Shaping an antibody interface against MecI

The site on the methicillin resistance regulatory protein MecI poses a mixed chemical problem. Its helices expose acidic, polar and basic side chains among small hydrophobic patches, beside a loop rich in proline. An antibody must cover the nonpolar surface while compensating the charged groups it takes out of water.

Target sequence: MKLTDAEEQLMEMIWDRDRVFMKDLIESYPDPKPATTTIATLLKRMQNKGFVGYELMGNSRQYFPLVKKSAYFSKQVKGLINNFFGSSAMQFASFFTKETDLSAKELEELKK

Starting antibody Fv: VH: EVTLKESGPALVKPTQTLTLTCTFSGFSLSTSFIGVGWIRQPPGKALEWLANISDTFPNRYNPSLKNRLTISKDTSKNQVVLTMTNMDPVDTATYYCARVNLFYGMVWGQGTMVTVSS VL: DIQMTQSPSSLSASVGDRVTITCLASEDINNFLAWYQQKPGKAPKLLIYAADKLESGVPSRFSGSGSGTDYTLTISSLQPEDFATYYCQQSLDLPFTFGGGTKVEIK

Co-folded model of the target and the binder:
């Protein structure tokens, strides 16, 4: 599941606060503040994607993340490794280490 | 008052690297949800988004051009720099920088025309 | 990518006419929609943000409406300075995408 950029911005505020009310999310935006319905729709989409849950606190919803920030961005880095290094973090790390360590000798010993 | 101004070469030869600088005032990248983006417009054609940079989110690039683009910032100078490699005559366009916000639209610089020809 | 289909591509109108331009998004963009005016040789100028919010300093004859996938820019009484090209733009997700533009010409 991927967040849109508008959703990711809102999700960042939720990760920062861990538990937060709609009013506090809206107050985080610069003036003029976004409409409550716009933020509610983003939250609903994020909830449907499994990123956000809520708990009723009286008549208000207190939102919290269901996916850790580290887990979300780890998938982005893994995608880069897959595209360039055949899904191998070790091949990426090995290639980068060898390129740095062997910059002079690597050209000489391309075969070993 | 928010202002942005693009600077860079008016003429670039094919295969060269284009470097454009956006100098801005009237806002800070430290403001939540505010960034600087680059957009281009070939003569007589539609607008095309290139890249965004901000303090809080990773740099974003147009997927059709991402291997050619690099965006960076110098916060002490209120500057954003776009680098575009391997220029081709089809890249001839007016290049704009803009203050970007997903919710509030863009405030644009005046633009700089870049011609790519031999 | 979210595609923006703008119509018409051009129109001719007289001063005083009511002009309507439409923009269709390939998916629900939740009012993350801006309208810009561009005159020849000039940068685009923001008219409407968040689908229906008028930018400061923009004449009230400009208005935006719509929701979901369907959005409309209306000029209630066209003025001589309104002959320009108009673009919609979605900002829900990257890449930002623009409509193809609507050129408004004098009849």
């Amino acid at each position: 599941m991927k967040l849109t950029d508008a959703e990711e911005q809102l999700m960042e505020m939720i990760w920062d606060r861990d538990r937060v009310f709609m009013k506090d999310l809206i107050e985080s935006y610069p003036d003029p503040k976004p409409a409550t319905t716009t933020i509610a729709t983003l939250l609903k989409r994020m909830q449907n994607k499994g990123f956000v849950g809520y708990e009723l606190m009286g008549n208000s919803r207190q939102y919290f993340p269901l996916v850790k920030k580290s887990a979300y961005f780890s998938k982005q880095v893994k995608g880069l490794i897959n595209n360039f290094f055949g899904s191998s973090a070790m091949q990426f790390a090995s290639f980068f280490t060898k390129e740095t360590d062997l910059s002079a000798k690597e050209l000489e010993e391309l075969k070993k | 008052e928010v202002t942005l101004k693009e600077s860079g070469p008016a003429l670039v030869k094919p295969t060269q690297t284009l470097t454009l600088t956006c100098t801005f005032s009237g806002f800070s990248l430290s403001t939540s949800f505010i960034g600087v983006g680059w957009i281009r417009q070939p003569p007589g054609k539609a607008l095309e988004w290139l890249a965004n940079i901000s303090d809080t989110f990773p740099n974003r690039y147009n997927p059709s051009l991402k291997n050619r683009l690099t965006i960076s910032k110098d916060t002490s100078k209120n500057q954003v720099v776009l680098t575009m490699t391997n220029m081709d005559p089809v890249d001839t366009a007016t290049y704009y920088c803009a203050r970007v916000n997903l919710f509030y639209g863009m405030v644009w610089g005046q633009g700089t025309m870049v011609t790519v020809s031999s | 990518d979210i595609q923006m289909t703008q119509s018409p591509s051009s129109l001719s109108a007289s001063v005083g006419d009511r002009v309507t331009i439409t923009c269709l998004a390939s998916e629900d963009i939740n009012n993350f929609l801006a309208w810009y005016q561009q005159k020849p040789g000039k940068a685009p100028k923001l008219l409407i943000y968040a689908a229906d919010k008028l930018e400061s300093g923009v004449p009230s004859r400009f208005s935006g409406s719509g929701s979901g996938t369907d959005y409309t820019l209306t000029i209630s009484s066209l003025q001589p300075e309104d002959f320009a090209t108009y673009y919609c733009q979605q900002s829900l997700d990257l890449p930002f995408t623009f409509g193809g533009g609507t050129k408004v010409e004098i009849k």

All structures and outcomes here are computed by comparing predicted complexes, and none is measured. HC and LC mark the antibody's heavy and light chains, and numbering is sequential along each chain. Each step mutates the running best, initially the starting design.

Step 1 combines HC F33->G in CDR-H1 with HC L102->P in CDR-H3. The phenylalanine lies against target Q9, M13, Y29 and P30, and the leucine against target D5, A6 and Q9. Predicted affinity is about the same, and the pair is not kept. Proline retains the leucine's partners, while glycine only grazes target Q9. A neutral pair can conceal opposing effects.

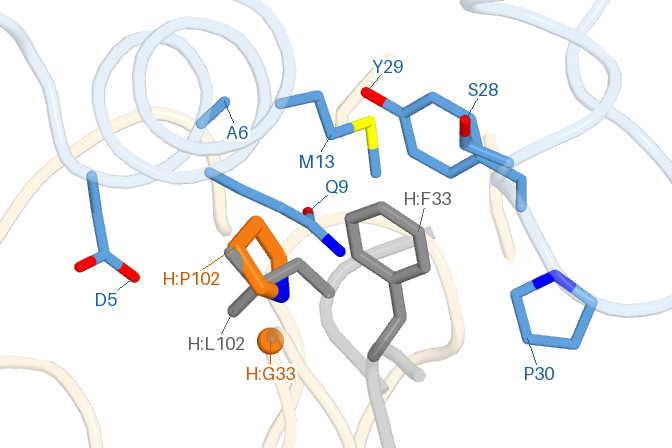
HC F33->G and HC L102->P near target D5, A6, Q9, M13, Y29 and P30, with old side chains gray, new ones orange and target residues blue. These views use one predicted model apiece and draw its polar contacts as dashes; the text counts only contacts that most of the models share.

Step 2 makes HC R60->Y in CDR-H2, where arginine forms salt bridges with target D5 and E8. Predicted affinity is far lower, so arginine stays. The variant cannot be placed reliably on the target, plausibly because neutral tyrosine leaves the acidic patch without a countercharge.

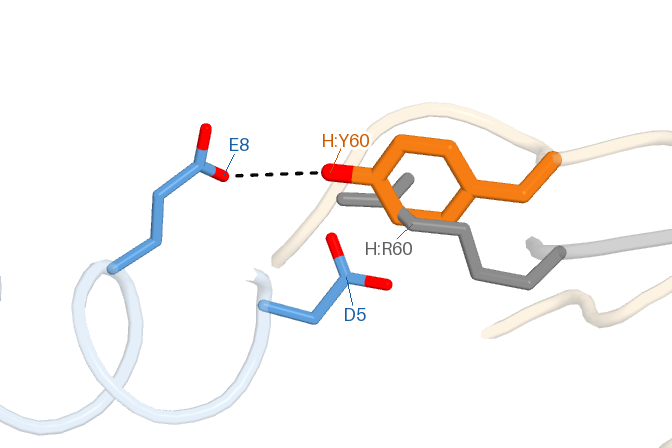
HC R60->Y beside target D5 and E8.

In step 3, HC F103->P replaces a CDR-H3 ring that rests on target P34 and T38. The mutation is predicted to be severely damaging and is dropped. No dependable binding geometry emerges. Proline has less reach than phenylalanine and may also distort the loop.

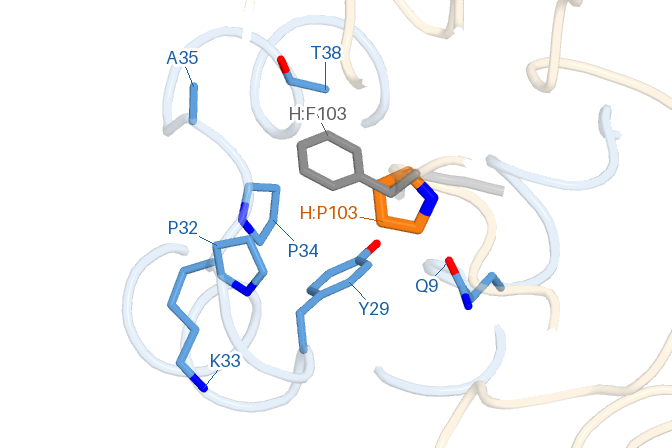
HC F103->P with target Y29, P32, P34 and T38.

Step 4 tries LC D93->N in CDR-L3. The aspartate touches target T4 and hydrogen bonds to the backbone of target D5, close to that residue's own negative charge. The change is predicted to be tolerated, without a gain, and is not adopted. Asparagine preserves the packing and the bond, and the LC L94 backbone gains a bond to target D5. The charge repulsion apparently costs little.

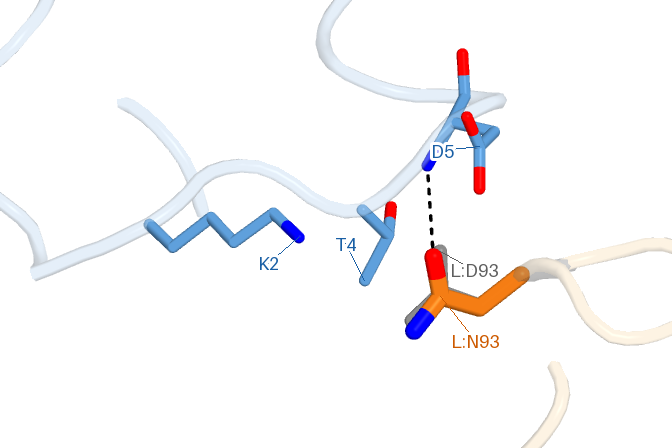
LC D93->N near target K2, T4 and D5.

Step 5 pairs HC F57->Y with LC D93->K. The CDR-H2 phenylalanine contacts target Q9 and E12, while the aspartate holds target T4 and D5. Predicted affinity falls sharply, and both are discarded. The modelled complex is uncertain. Lysine cannot accept a hydrogen bond as aspartate does, but the tyrosine could also be responsible.

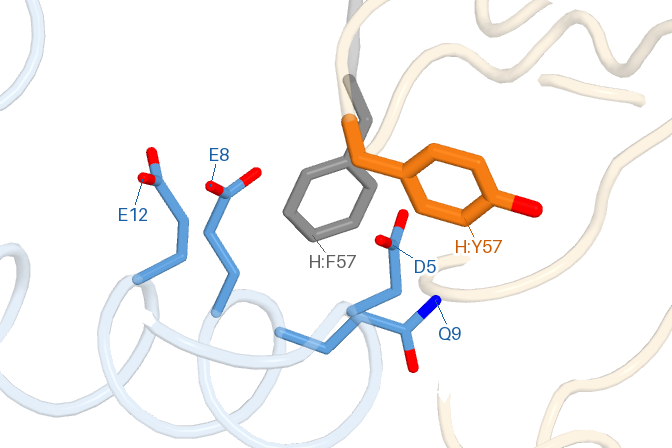
HC F57->Y, laid onto the earlier design's pose, with target D5, E8, Q9 and E12.

Step 6 makes HC L102->P alone, replacing the leucine that meets target D5, A6 and Q9. Predicted affinity is higher, and this becomes the running best. Proline sits against target A6 and Q9. In CDR-H2, HC T56 now reaches target E12, and HC F57 and P58 reach target F73, although HC R60 loses its bridge to target D5. Proline may stiffen CDR-H3 in a suitable shape. The comparison suggests that HC F33->G cancels this benefit in step 1.

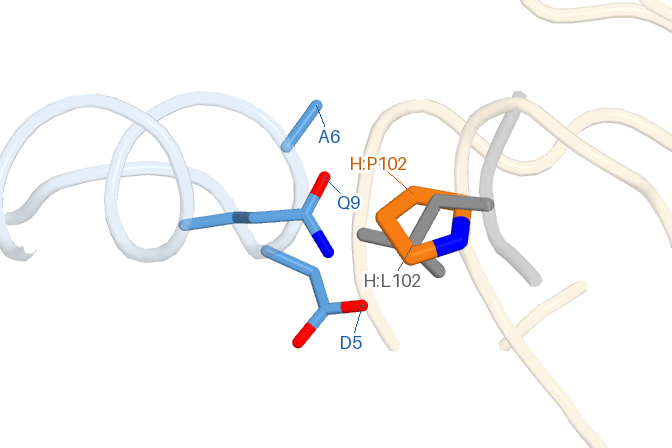
HC L102->P beside target D5, A6 and Q9.

Step 7 introduces LC L94->S and LC F96->H in CDR-L3. The leucine leans on target D5, which the phenylalanine just brushes. Together they are predicted to be advantageous, and both are carried forward. Both new side chains hydrogen bond to target D5, as does the serine backbone, and the bridge from HC R60 returns. Polar donors probably suit a partly buried carboxylate better than hydrocarbon does, though neither mutation can be credited separately.

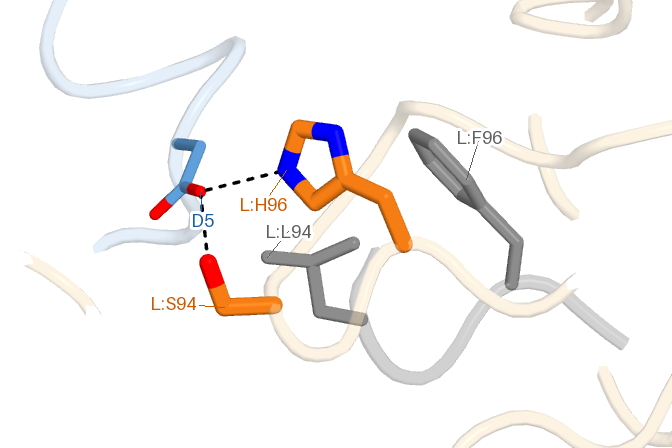
LC L94->S and LC F96->H around target D5.

Step 8 joins HC Y104->E to LC L92->S. The CDR-H3 tyrosine lies on target P30 and P32 and hydrogen bonds to their backbone. The CDR-L3 leucine touches target T4, and its backbone pairs with that of target D5 and A6. Predicted affinity is much lower, and neither is kept. No trustworthy complex results. Glutamate seems a poor partner for nonpolar prolines, but the serine may share the blame.

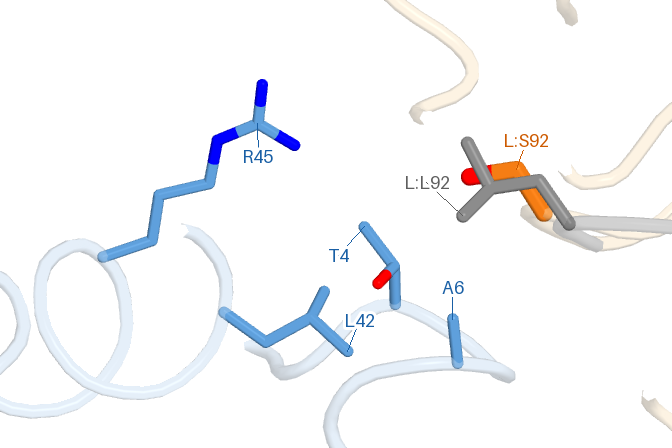
LC L92->S with target T4, A6, L42 and R45.

Step 9, HC D55->N, alters a CDR-H2 residue with no consistent target contact. Predicted affinity is essentially unchanged, and the running best stands. Asparagine finds no lasting partner either, so this charge probably matters little.

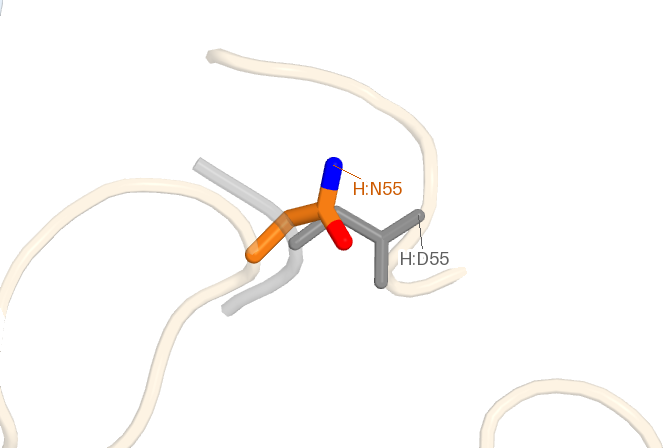
HC D55->N, with no target residue near enough to draw.

Step 10 makes LC S94->Y, where serine bonds to target D5 through side chain and backbone. This is predicted to be highly damaging, and serine remains. Tyrosine still bonds to target D5 and presses against it, but the HC R60 salt bridge and the LC D93 hydrogen bond to that residue disappear. The large ring likely crowds the surrounding network.

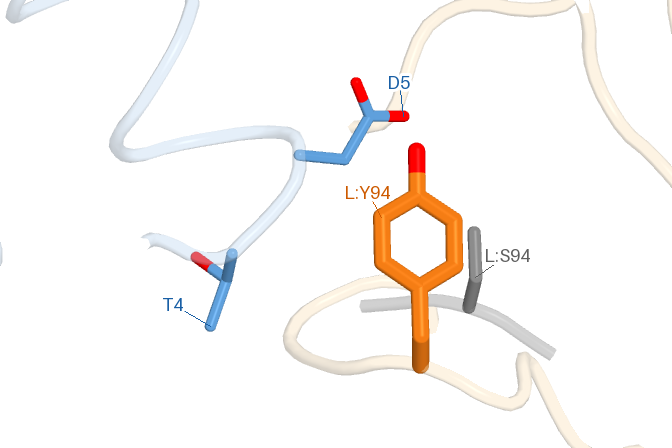
LC S94->Y beside target T4 and D5.

In step 11, HC F57->L replaces a ring that now contacts target E8, Q9, E12 and F73. Predicted affinity holds level, so phenylalanine is retained. Leucine keeps these partners except Q9, and HC T56 gains a hydrogen bond to target E12. An aliphatic side chain appears sufficient here.

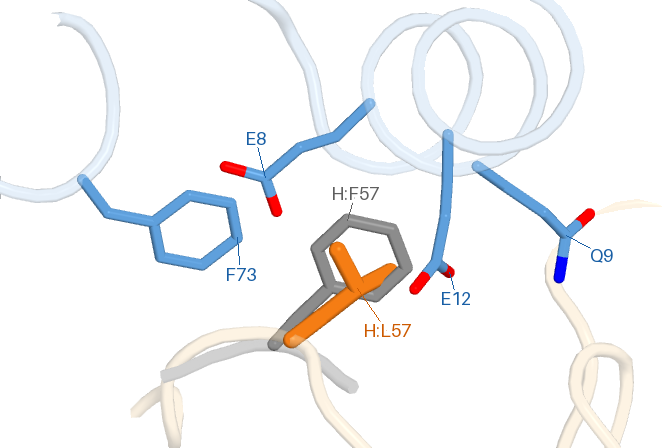
HC F57->L among target E8, Q9, E12 and F73.

Step 12 tries LC H96->Y, exchanging the histidine that bonds to target D5. It is predicted to be tolerated but no better, and is set aside. Tyrosine also hydrogen bonds to target D5 and rests against it. This position seems to have room for a large donor, unlike LC position 94.

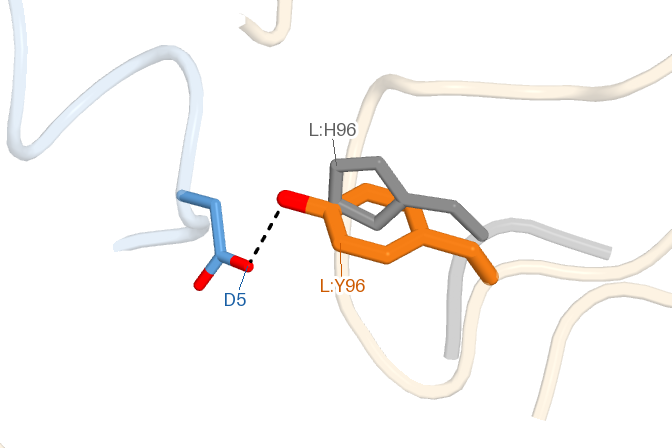
LC H96->Y next to target D5.

Step 13 combines LC N30->I with LC L92->N. The CDR-L1 asparagine bonds to the target T38 backbone and touches target T41, while the leucine side chain meets target T4. Predicted affinity is lower, and the pair is rejected. Isoleucine contacts target T41 and R45 but cannot make the hydrogen bond. LC N92 keeps the backbone pairing yet loses target T4, and HC P102 leaves target A6. Any of these losses could contribute.

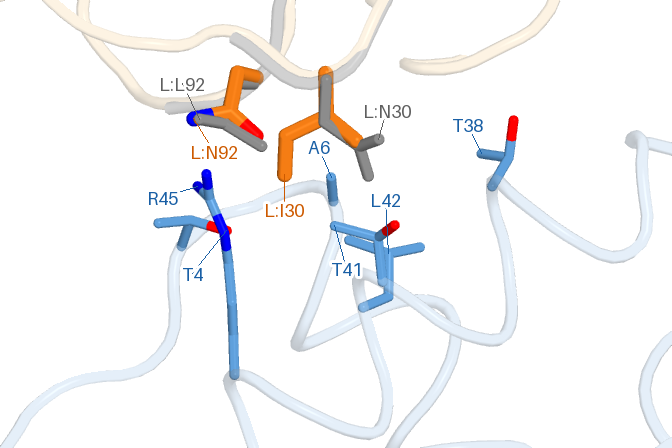
LC N30->I and LC L92->N with target T4, A6, T38, T41, L42 and R45.

Step 14 makes HC Y104->L and LC F32->R. The tyrosine grips target P30 and P32, and the CDR-L1 phenylalanine covers target A6, T38 and L42. A large drop in predicted affinity follows, so both rings stay. The variant's placement is too uncertain to interpret. Leucine lacks the hydroxyl and arginine brings charge to a largely nonpolar patch, and either might explain the result.

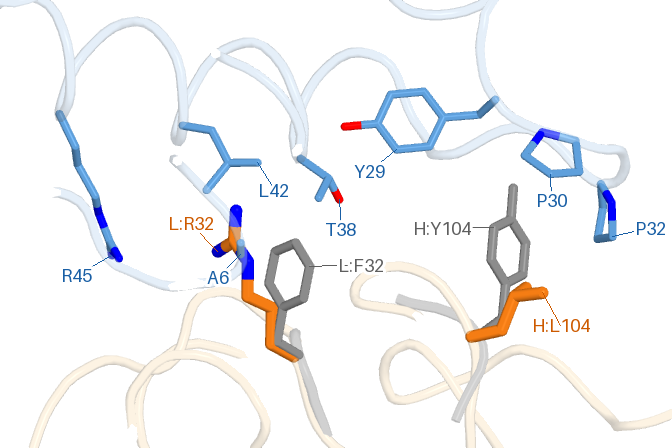
HC Y104->L and LC F32->R, laid onto the earlier design's pose, with target A6, P30, P32, T38 and L42.

Step 15, LC D93->L, replaces the aspartate that touches target T4 and bonds to the target D5 backbone. Predicted affinity is far lower, and the mutation is dropped. No reliable complex is modelled. Since asparagine is tolerated in step 4, the likely need is a compact hydrogen bond acceptor, whether charged or not.

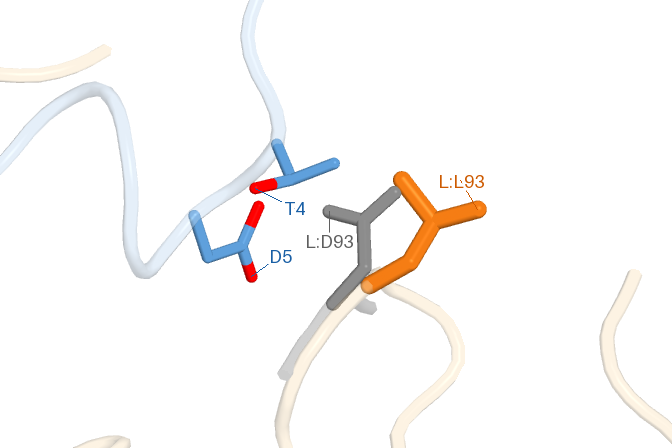
LC D93->L beside target T4 and D5.

Step 16 makes HC F33->T, where the ring spans target Q9, M13, S28, Y29 and P30. Predicted affinity scarcely moves, and the running best is unchanged. Threonine contacts only target Q9, but HC N101 gains a hydrogen bond to that glutamine, HC F57 reaches target Y72, and LC D93 forms a salt bridge with target K2. These additions may offset the lost packing.

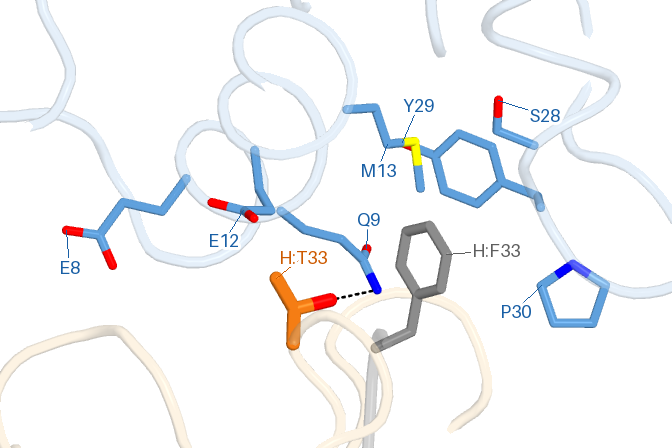
HC F33->T with target Q9, M13, S28, Y29 and P30.

In step 17, HC N101->Q lengthens a CDR-H3 side chain that only skims target Q9. The mutation is predicted to be advantageous and is kept. Glutamine itself makes just a glancing contact with target P30. HC F103 gains packing against target T38, HC R60 no longer lies near the positive target K2, and HC P102 loses target A6. The glutamine's own contacts do not explain the gain, which may be indirect.

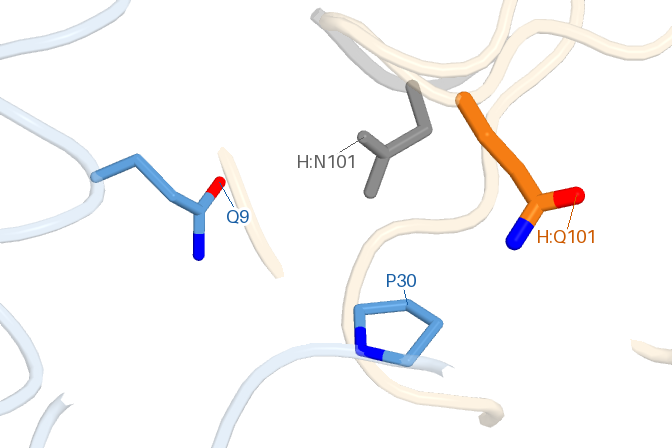
HC N101->Q near target Q9 and P30.

The overall best design carries HC N101->Q, HC L102->P, LC L94->S and LC F96->H. Its predicted affinity is far higher than that of the starting design, and its interface is modelled with confidence.

Final antibody Fv: VH: EVTLKESGPALVKPTQTLTLTCTFSGFSLSTSFIGVGWIRQPPGKALEWLANISDTFPNRYNPSLKNRLTISKDTSKNQVVLTMTNMDPVDTATYYCARVQPFYGMVWGQGTMVTVSS VL: DIQMTQSPSSLSASVGDRVTITCLASEDINNFLAWYQQKPGKAPKLLIYAADKLESGVPSRFSGSGSGTDYTLTISSLQPEDFATYYCQQSLDSPHTFGGGTKVEIK

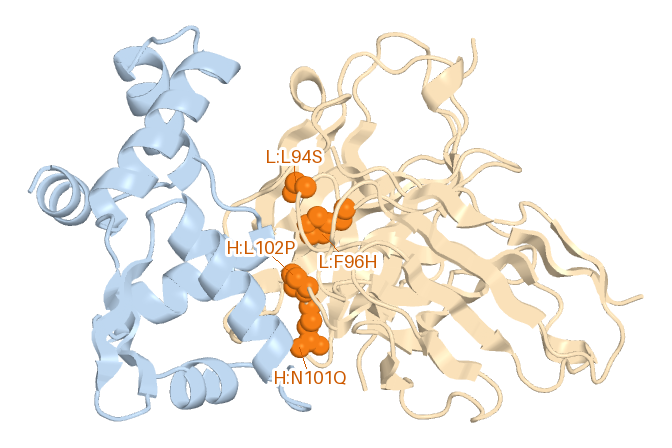
The whole final complex, with the target pale blue, the antibody pale orange and side chains that differ from the start as orange spheres.

The predictions favor a binder that surrounds target D5 with polar partners. That means arginine at HC 60 bridging target D5 and E8, aspartate or asparagine at LC 93, a small donor such as serine at LC 94, and histidine or tyrosine at LC 96. The LC 92 backbone pairs with the target alongside them. In CDR-H3 they favor glutamine at HC 101, proline at HC 102 and phenylalanine at HC 103, against target P34 and T38.

The predictions also support keeping HC Y104 on the target's proline loop, LC F32 over target A6 and L42, and LC N30 at the target T38 backbone, although that evidence comes from paired mutations. HC 33 and HC 57 are more forgiving, accepting threonine and leucine respectively. The changes to avoid are those that remove the countercharge at HC 60, put proline at HC 103, make LC 93 nonpolar or place a bulky ring at LC 94.